# Designing a minibinder against a SiaC family protein

A tyrosine on a loop, with both acidic and basic side chains nearby, marks this site on the SiaC family regulatory phosphoprotein domain-containing protein from Persicobacteraceae. The structures and binding outcomes that follow are all computed, and none has been measured.

Target sequence: MNDFYLKATAKTPEVRFESESGNFLFEGRSILENSVDFYKPLNEWLDSFLEVPTPKIHMDVKFEYFNTSSSKCLVEILRKLEKAHMSGKTKVHVDWYYEEEDEDMLDSGEDFRQIVNFPVQLCMMDDNY

Starting binder, 90 residues: NEDNINYDPNDPKVIAEIKKLEALKKKIKPVLRPYVKKNWEALREYDDAGGGSVELKKKLDKVYEESDEEYEELEKELYKIVEKIDKLSN

Backbone model:
Amino acid sequence: MNDFYLKATAKTPEVRFESESGNFLFEGRSILENSVDFYKPLNEWLDSFLEVPTPKIHMDVKFEYFNTSSSKCLVEILRKLEKAHMSGKTKVHVDWYYEEEDEDMLDSGEDFRQIVNFPVQLCMMDDNY
Amino acid sequence: NEDNINYDPNDPKVIAEIKKLEALKKKIKPVLRPYVKKNWEALREYDDAGGGSVELKKKLDKVYEESDEEYEELEKELYKIVEKIDKLSN
Repeated sequence: MNDFYLKATAKTPEVRFESESGNFLFEGRSILENSVDFYKPLNEWLDSFLEVPTPKIHMDVKFEYFNTSSSKCLVEILRKLEKAHMSGKTKVHVDWYYEEEDEDMLDSGEDFRQIVNFPVQLCMMDDNY
Repeated sequence: NEDNINYDPNDPKVIAEIKKLEALKKKIKPVLRPYVKKNWEALREYDDAGGGSVELKKKLDKVYEESDEEYEELEKELYKIVEKIDKLSN
């Protein structure tokens, strides 16, 4: 099974989901009018991967910004990971990154941590400009 | 940024648009924070009930619709800026 990789653009994040390691990354901006179309291929890849997942999945969530429609798609992805985690097929851990001054990103990470049944760690970024 | 992205971060025209983007994000965030929280709370309520409640799904959809309407004008400006950055990256 191949890795899923998308290069970042001004309005879409870098996406790197590694099939052998179970290391997943979102980084950058998700600012889309139709987030469903952008995330559909990733959801299809993830559905296949989760049939026989790696023993562990570690996801780094490093969004600078995501709009409301993107947040709805992210929850769908997190729900798929949650189901796999609860089934015992894999162990999911998420590191959610936020910049020190970004209360909204911190609050979003806290909300996800309360809703999902796998560990979410909130990580402050030190590399601000 | 050191990350390989679809645009040249050192192009002066790109830098100018990114500065507009950052300024607009700061303007948007305080206006939208109550709606982002409201959307998450409605989603959590729906998910905590198992995700099958028709009544909670209708509530979630209504909350999503209300925040999209408030958000719409501010996001139009955001989309225009990111579209310009995209064009400059080709």

That tyrosine is target Y65, and both binder helices reach it. Each mutant carries changes to the binder and is compared with the template, the best design so far.

## The loop around Y65

Q: Binder K25 pairs with target E64 and leans on Y65, which binder L32 only grazes. What does K25→E/L32→R do?

A: It is predicted to strengthen binding and becomes the template. E25 forms a salt bridge with target R29, as does binder E22. R32 lies against target Y65 and hydrogen-bonds to the F66 backbone. Better charge matching and the arginine's reach may both contribute.

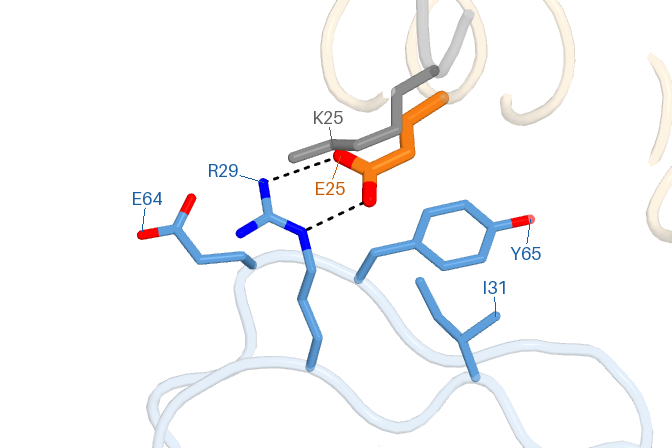
K25→E beside target R29, I31, E64 and Y65, with the old side chain gray, the new one orange and target residues blue. Dashes in these pictures mark polar contacts in a single prediction; the text counts only contacts that most of the models share.

Q: Binder E25 now touches target R29 and Y65. What happens with E25→R?

A: Predicted binding weakens sharply, so E25 stays. R25 keeps Y65 and pairs with target D102, but gives up the bridge to R29. A positive charge probably sits poorly beside that arginine.

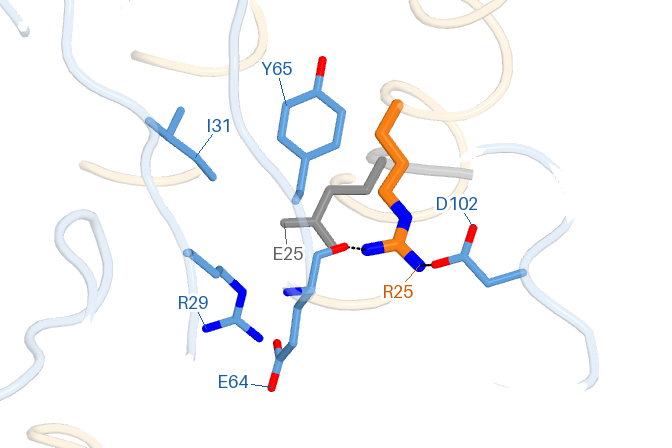
E25→R with target R29, E64, Y65 and D102.

Q: Binder P30 rests on target D104, while binder R32 engages Y65 and the F66 backbone. How does P30→G/R32→M fare?

A: The pair is predicted to weaken binding greatly and is dropped. G30 hardly reaches target D104, and M32 merely brushes T68. Methionine cannot replace arginine's hydrogen bond, and glycine may loosen the helix; either could be responsible.

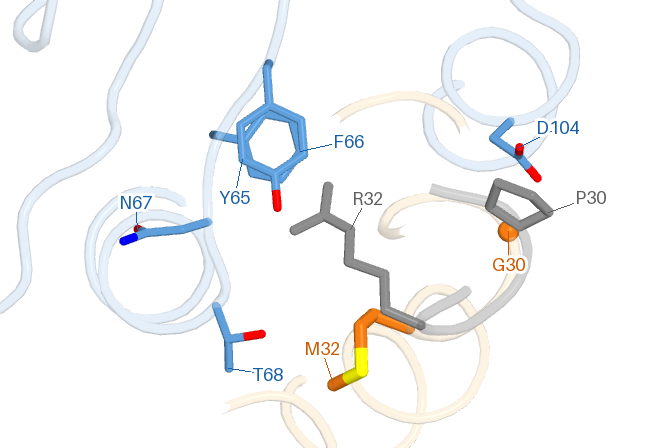
P30→G/R32→M with target Y65, F66, T68 and D104.

## The flanks of the site

Q: Binder L21 lies against target R29. What comes of L21→Q?

A: Predicted binding is about the same, and the template keeps leucine. Q21 also lies against R29, suggesting that this contact tolerates a polar side chain.

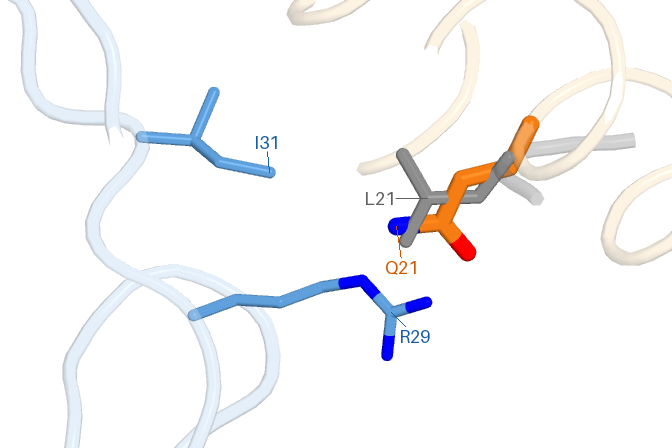
L21→Q near target R29 and I31.

Q: Binder R33 makes a salt bridge with target D107, and binder E83 one with target K11. What about R33→T/E83→H?

A: This leaves predicted binding essentially level and is not kept. T33 only skims target D104, D107 and S108, while H83 hydrogen-bonds to K11. Neither bridge seems essential, perhaps because water competes well for surface charges.

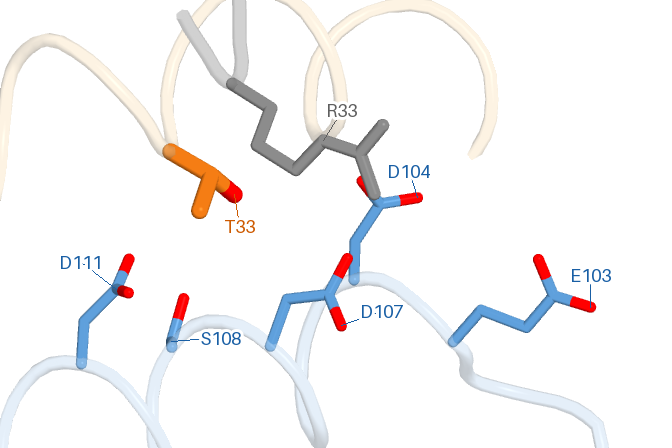
R33→T beside target D104, D107, S108 and D111.

Q: Binder V82 nestles among target A10, K11 and I31. What is the effect of V82→Y?

A: It is predicted to weaken binding, so valine remains. Y82 keeps I31 and hydrogen-bonds to target R29, but leaves A10 and K11. The ring may be too bulky for the space valine occupies.

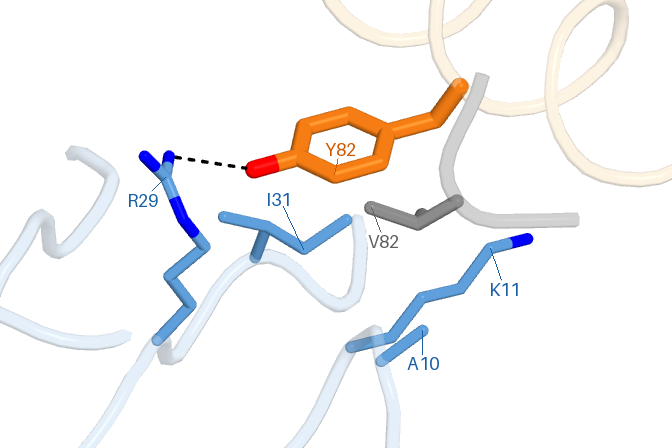
V82→Y among target A10, K11, R29 and I31.

Q: Binder K37 grazes target D111, and binder L78 rests on Y65. Where does K37→M/L78→M lead?

A: Predicted binding hardly moves, and the template stands. M37 meets target D111 and F112, and M78 adds I31, while binder E75 loses its hydrogen bond to Y65. Gains and losses may cancel.

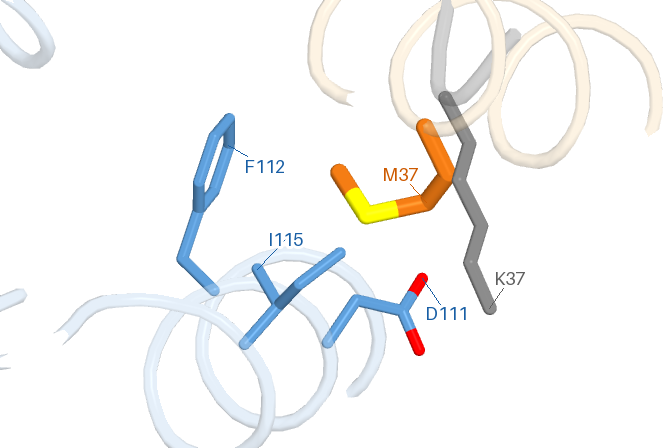
K37→M near target D111, F112 and I115, with the old binder laid onto the new pose.

Q: Binder Y64 lies along target K72. What follows from Y64→Q?

A: No real difference in binding is predicted, and tyrosine is retained. Q64 still touches K72, so an aromatic ring appears optional here.

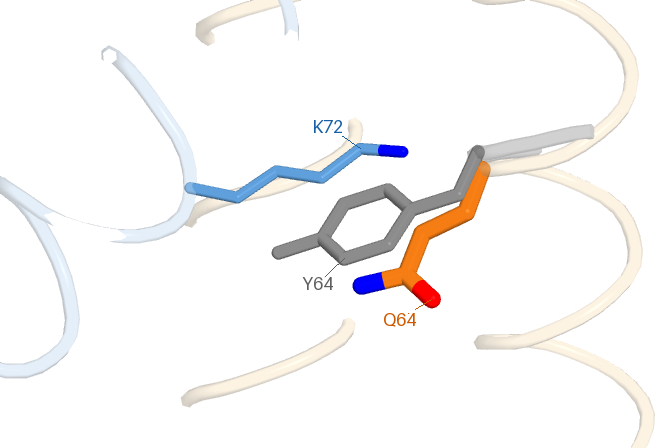
Y64→Q beside target K72.

## The central loops and their neighbours

Q: Binder K29 touches target Y65 and D104, pairs with D102 and hydrogen-bonds to the E64 backbone. Binder Y79 covers target I31, L32 and E33 and hydrogen-bonds to N67. How does K29→R/Y79→S turn out?

A: Binding is predicted to weaken severely, and the mutant is set aside. The new arginine reproduces the lysine's contacts, whereas S79 loses all of the tyrosine's and scarcely reaches target K11. The missing ring is the likelier cause, though neither change is tested alone.

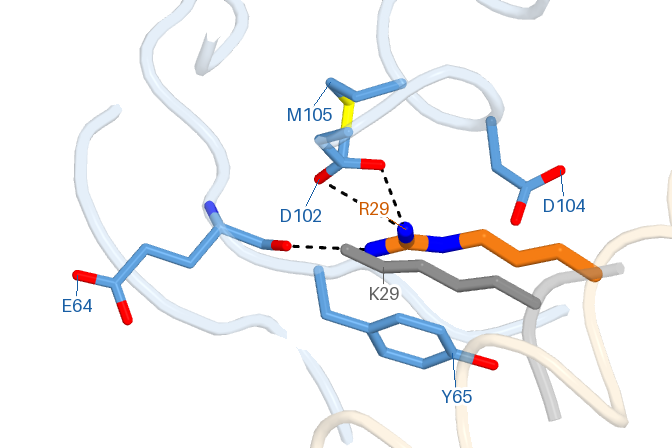
K29→R with target E64, Y65, D102 and D104.

Q: Binder E25 bridges to target R29, and binder D86 to target K11. What does E25→D/D86→Q bring?

A: Predicted binding weakens, so neither change carries forward. D25 still touches target Y65 and Q86 rests on A10 and K11, but both salt bridges are gone. Aspartate is probably too short to reach the arginine, and losing the charge at 86 may also matter.

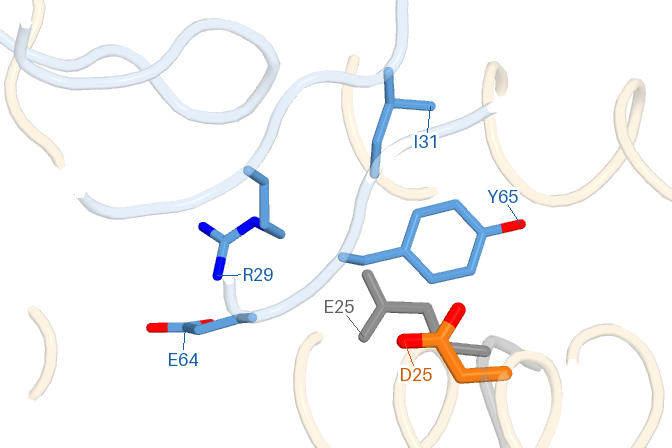
E25→D near target R29, I31, E64 and Y65.

Q: Binder V36 makes only glancing contact with target S71. What happens with V36→I?

A: This change is predicted to strengthen binding and enters the template. I36 settles against S71, and binder R32 gains contact with target F66. The extra carbon plausibly fills a small gap.

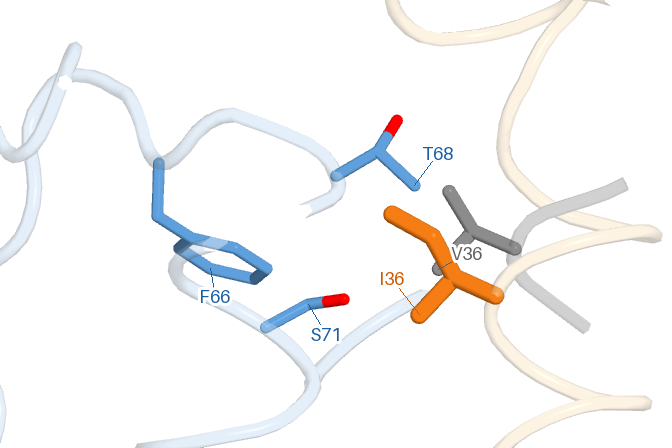
V36→I with target F66, T68 and S71.

Q: Binder P30 sits against target D104. What does P30→A do?

A: Predicted binding is much the same, and proline stays. A30 has no consistent target contact, although binder R32 now pairs with D104. Proline therefore seems dispensable, which points the earlier double mutant's loss toward R32→M or glycine itself.

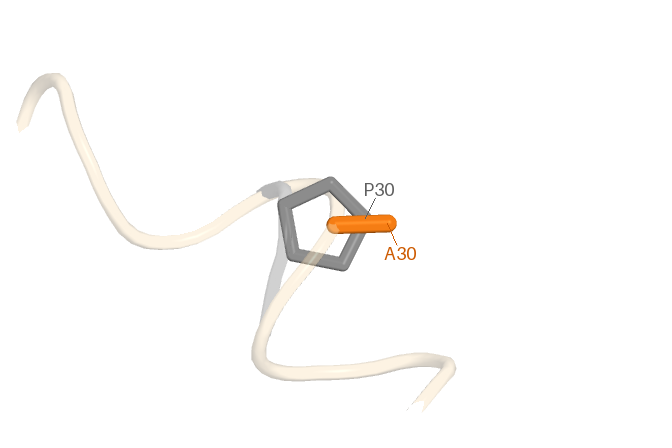
P30→A with the old binder laid onto the new pose and no target residue near enough to draw.

## The helical face and the rim

Q: Binder I18 has no lasting target contact. Binder W40 lies across target V75, D111, F112 and I115 and hydrogen-bonds to the S71 backbone. How does I18→L/W40→F fare?

A: Together they are predicted to strengthen binding, giving a new template. L18 just brushes target R29, and F40 keeps tryptophan's packing partners without the hydrogen bond. The smaller ring may fit this largely nonpolar patch better, though leucine could also help by favoring the helix.

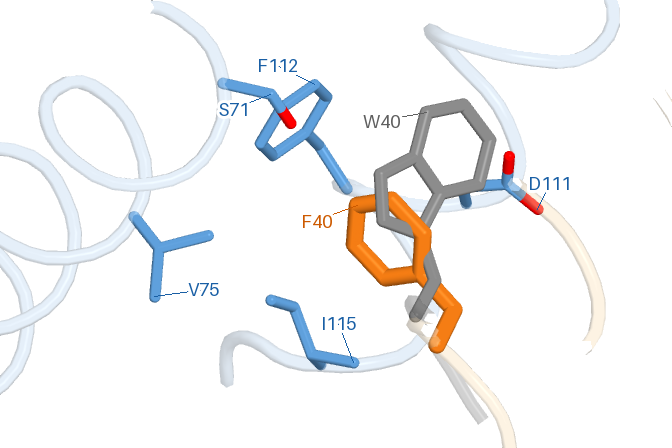
W40→F against target S71, V75, D111, F112 and I115, with the old binder laid onto the new pose.

Q: Binder S53 sits in a loop with no regular target contact, and binder Y71 hydrogen-bonds to target T68. What comes of S53→D/Y71→F?

A: Predicted binding strengthens, and the template takes both. D53 stays clear of the target and F71 hardly meets T68, so their own contacts do not explain the gain. Elsewhere, binder N4 hydrogen-bonds to target E14 and binder L21 reaches I31, hinting at a shift in pose.

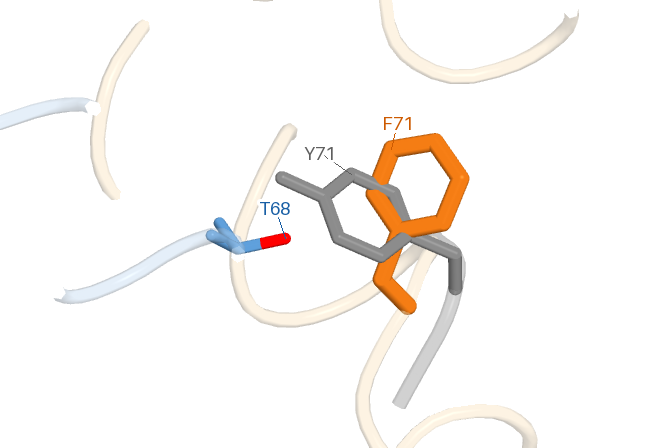
Y71→F beside target T68, with the old binder laid onto the new pose.

Q: Binder L18 skims target R29, while binder K29 engages E64, Y65, D102 and D104. What about L18→Y/K29→R?

A: The pair is predicted to weaken binding and is left behind. Y18 presses on target R29, and the arginine at binder position 29 again keeps the lysine's contacts. Binder N4, N6 and Y7 lose contacts with target E14, T9 and A10, so the tyrosine may displace the binder's N-terminal loop, though the arginine could share the blame.

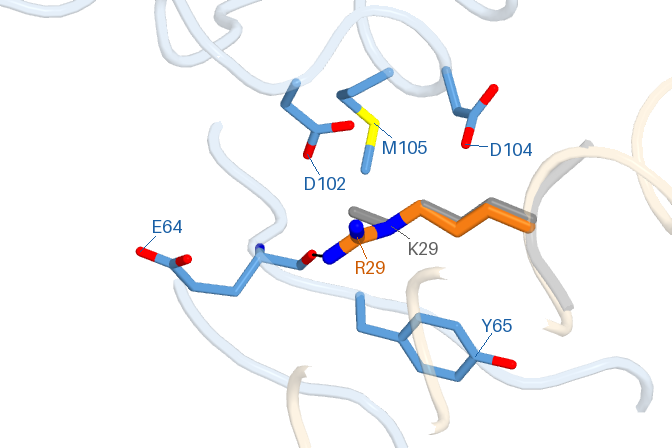
K29→R among target E64, Y65, D102 and D104.

Q: Binder F40 now touches target V75, R79, I115 and V116, and binder I85 rests on target A10. What is the effect of F40→I/I85→A?

A: Predicted binding weakens greatly, and the template is unchanged. I40 keeps target V75 and I115 and touches F112, but loses R79 and V116; A85 scarcely reaches A10. Both side chains shrink, and either may leave a gap.

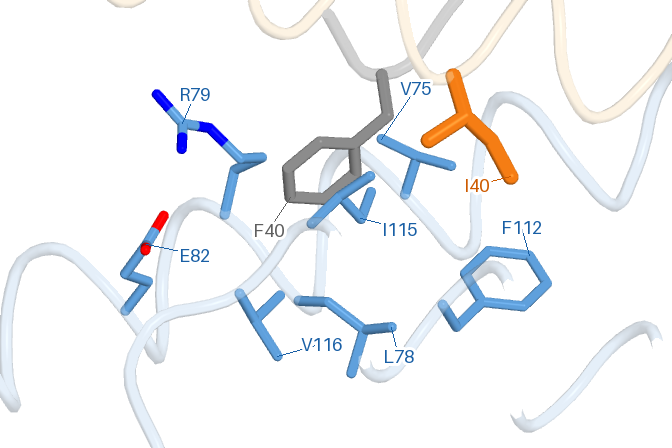
F40→I with target V75, R79, F112, I115 and V116.

## What the target wants

The best design carries I18→L/K25→E/L32→R/V36→I/W40→F/S53→D/Y71→F. It is predicted to bind far more strongly than the start, with a confidently modelled interface.

Final binder: NEDNINYDPNDPKVIAELKKLEALEKKIKPVRRPYIKKNFEALREYDDAGGGDVELKKKLDKVYEESDEEFEELEKELYKIVEKIDKLSN

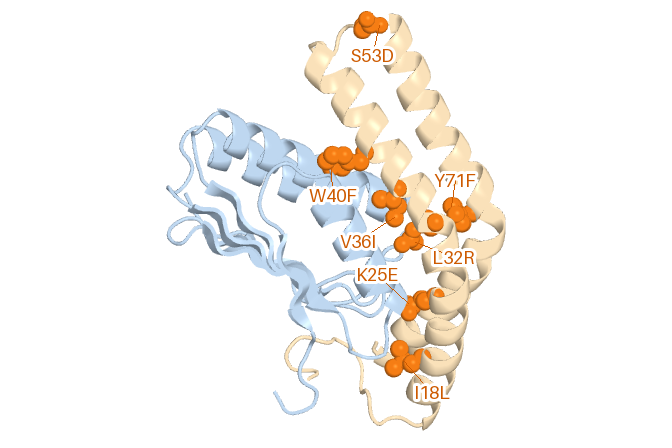
The final complex, with the target pale blue, the binder pale orange and side chains that differ from the start as orange spheres.

Around target Y65, the predictions favor long charged side chains: glutamate at binder 25 to reach target R29, lysine at 29 to pair with D102, and arginine at 32 to hydrogen-bond to the F66 backbone. On the target's helices, they favor isoleucine at binder 36 against S71 and phenylalanine at 40 over V75 and I115. Near target I31 and A10, they favor keeping tyrosine at binder 79, a compact valine at 82 and isoleucine at 85. The evidence for 29, 32, 40, 79 and 85 comes only from paired changes.

Binder positions 21, 30, 33, 37, 64, 78 and 83 tolerate the particular replacements seen in the neutral mutants. The predictions argue against a positive charge at 25 and a bulky ring at 82. Less directly, they discourage a shorter acid at 25, methionine at 32, and smaller side chains at 79, at 85 or in place of F40.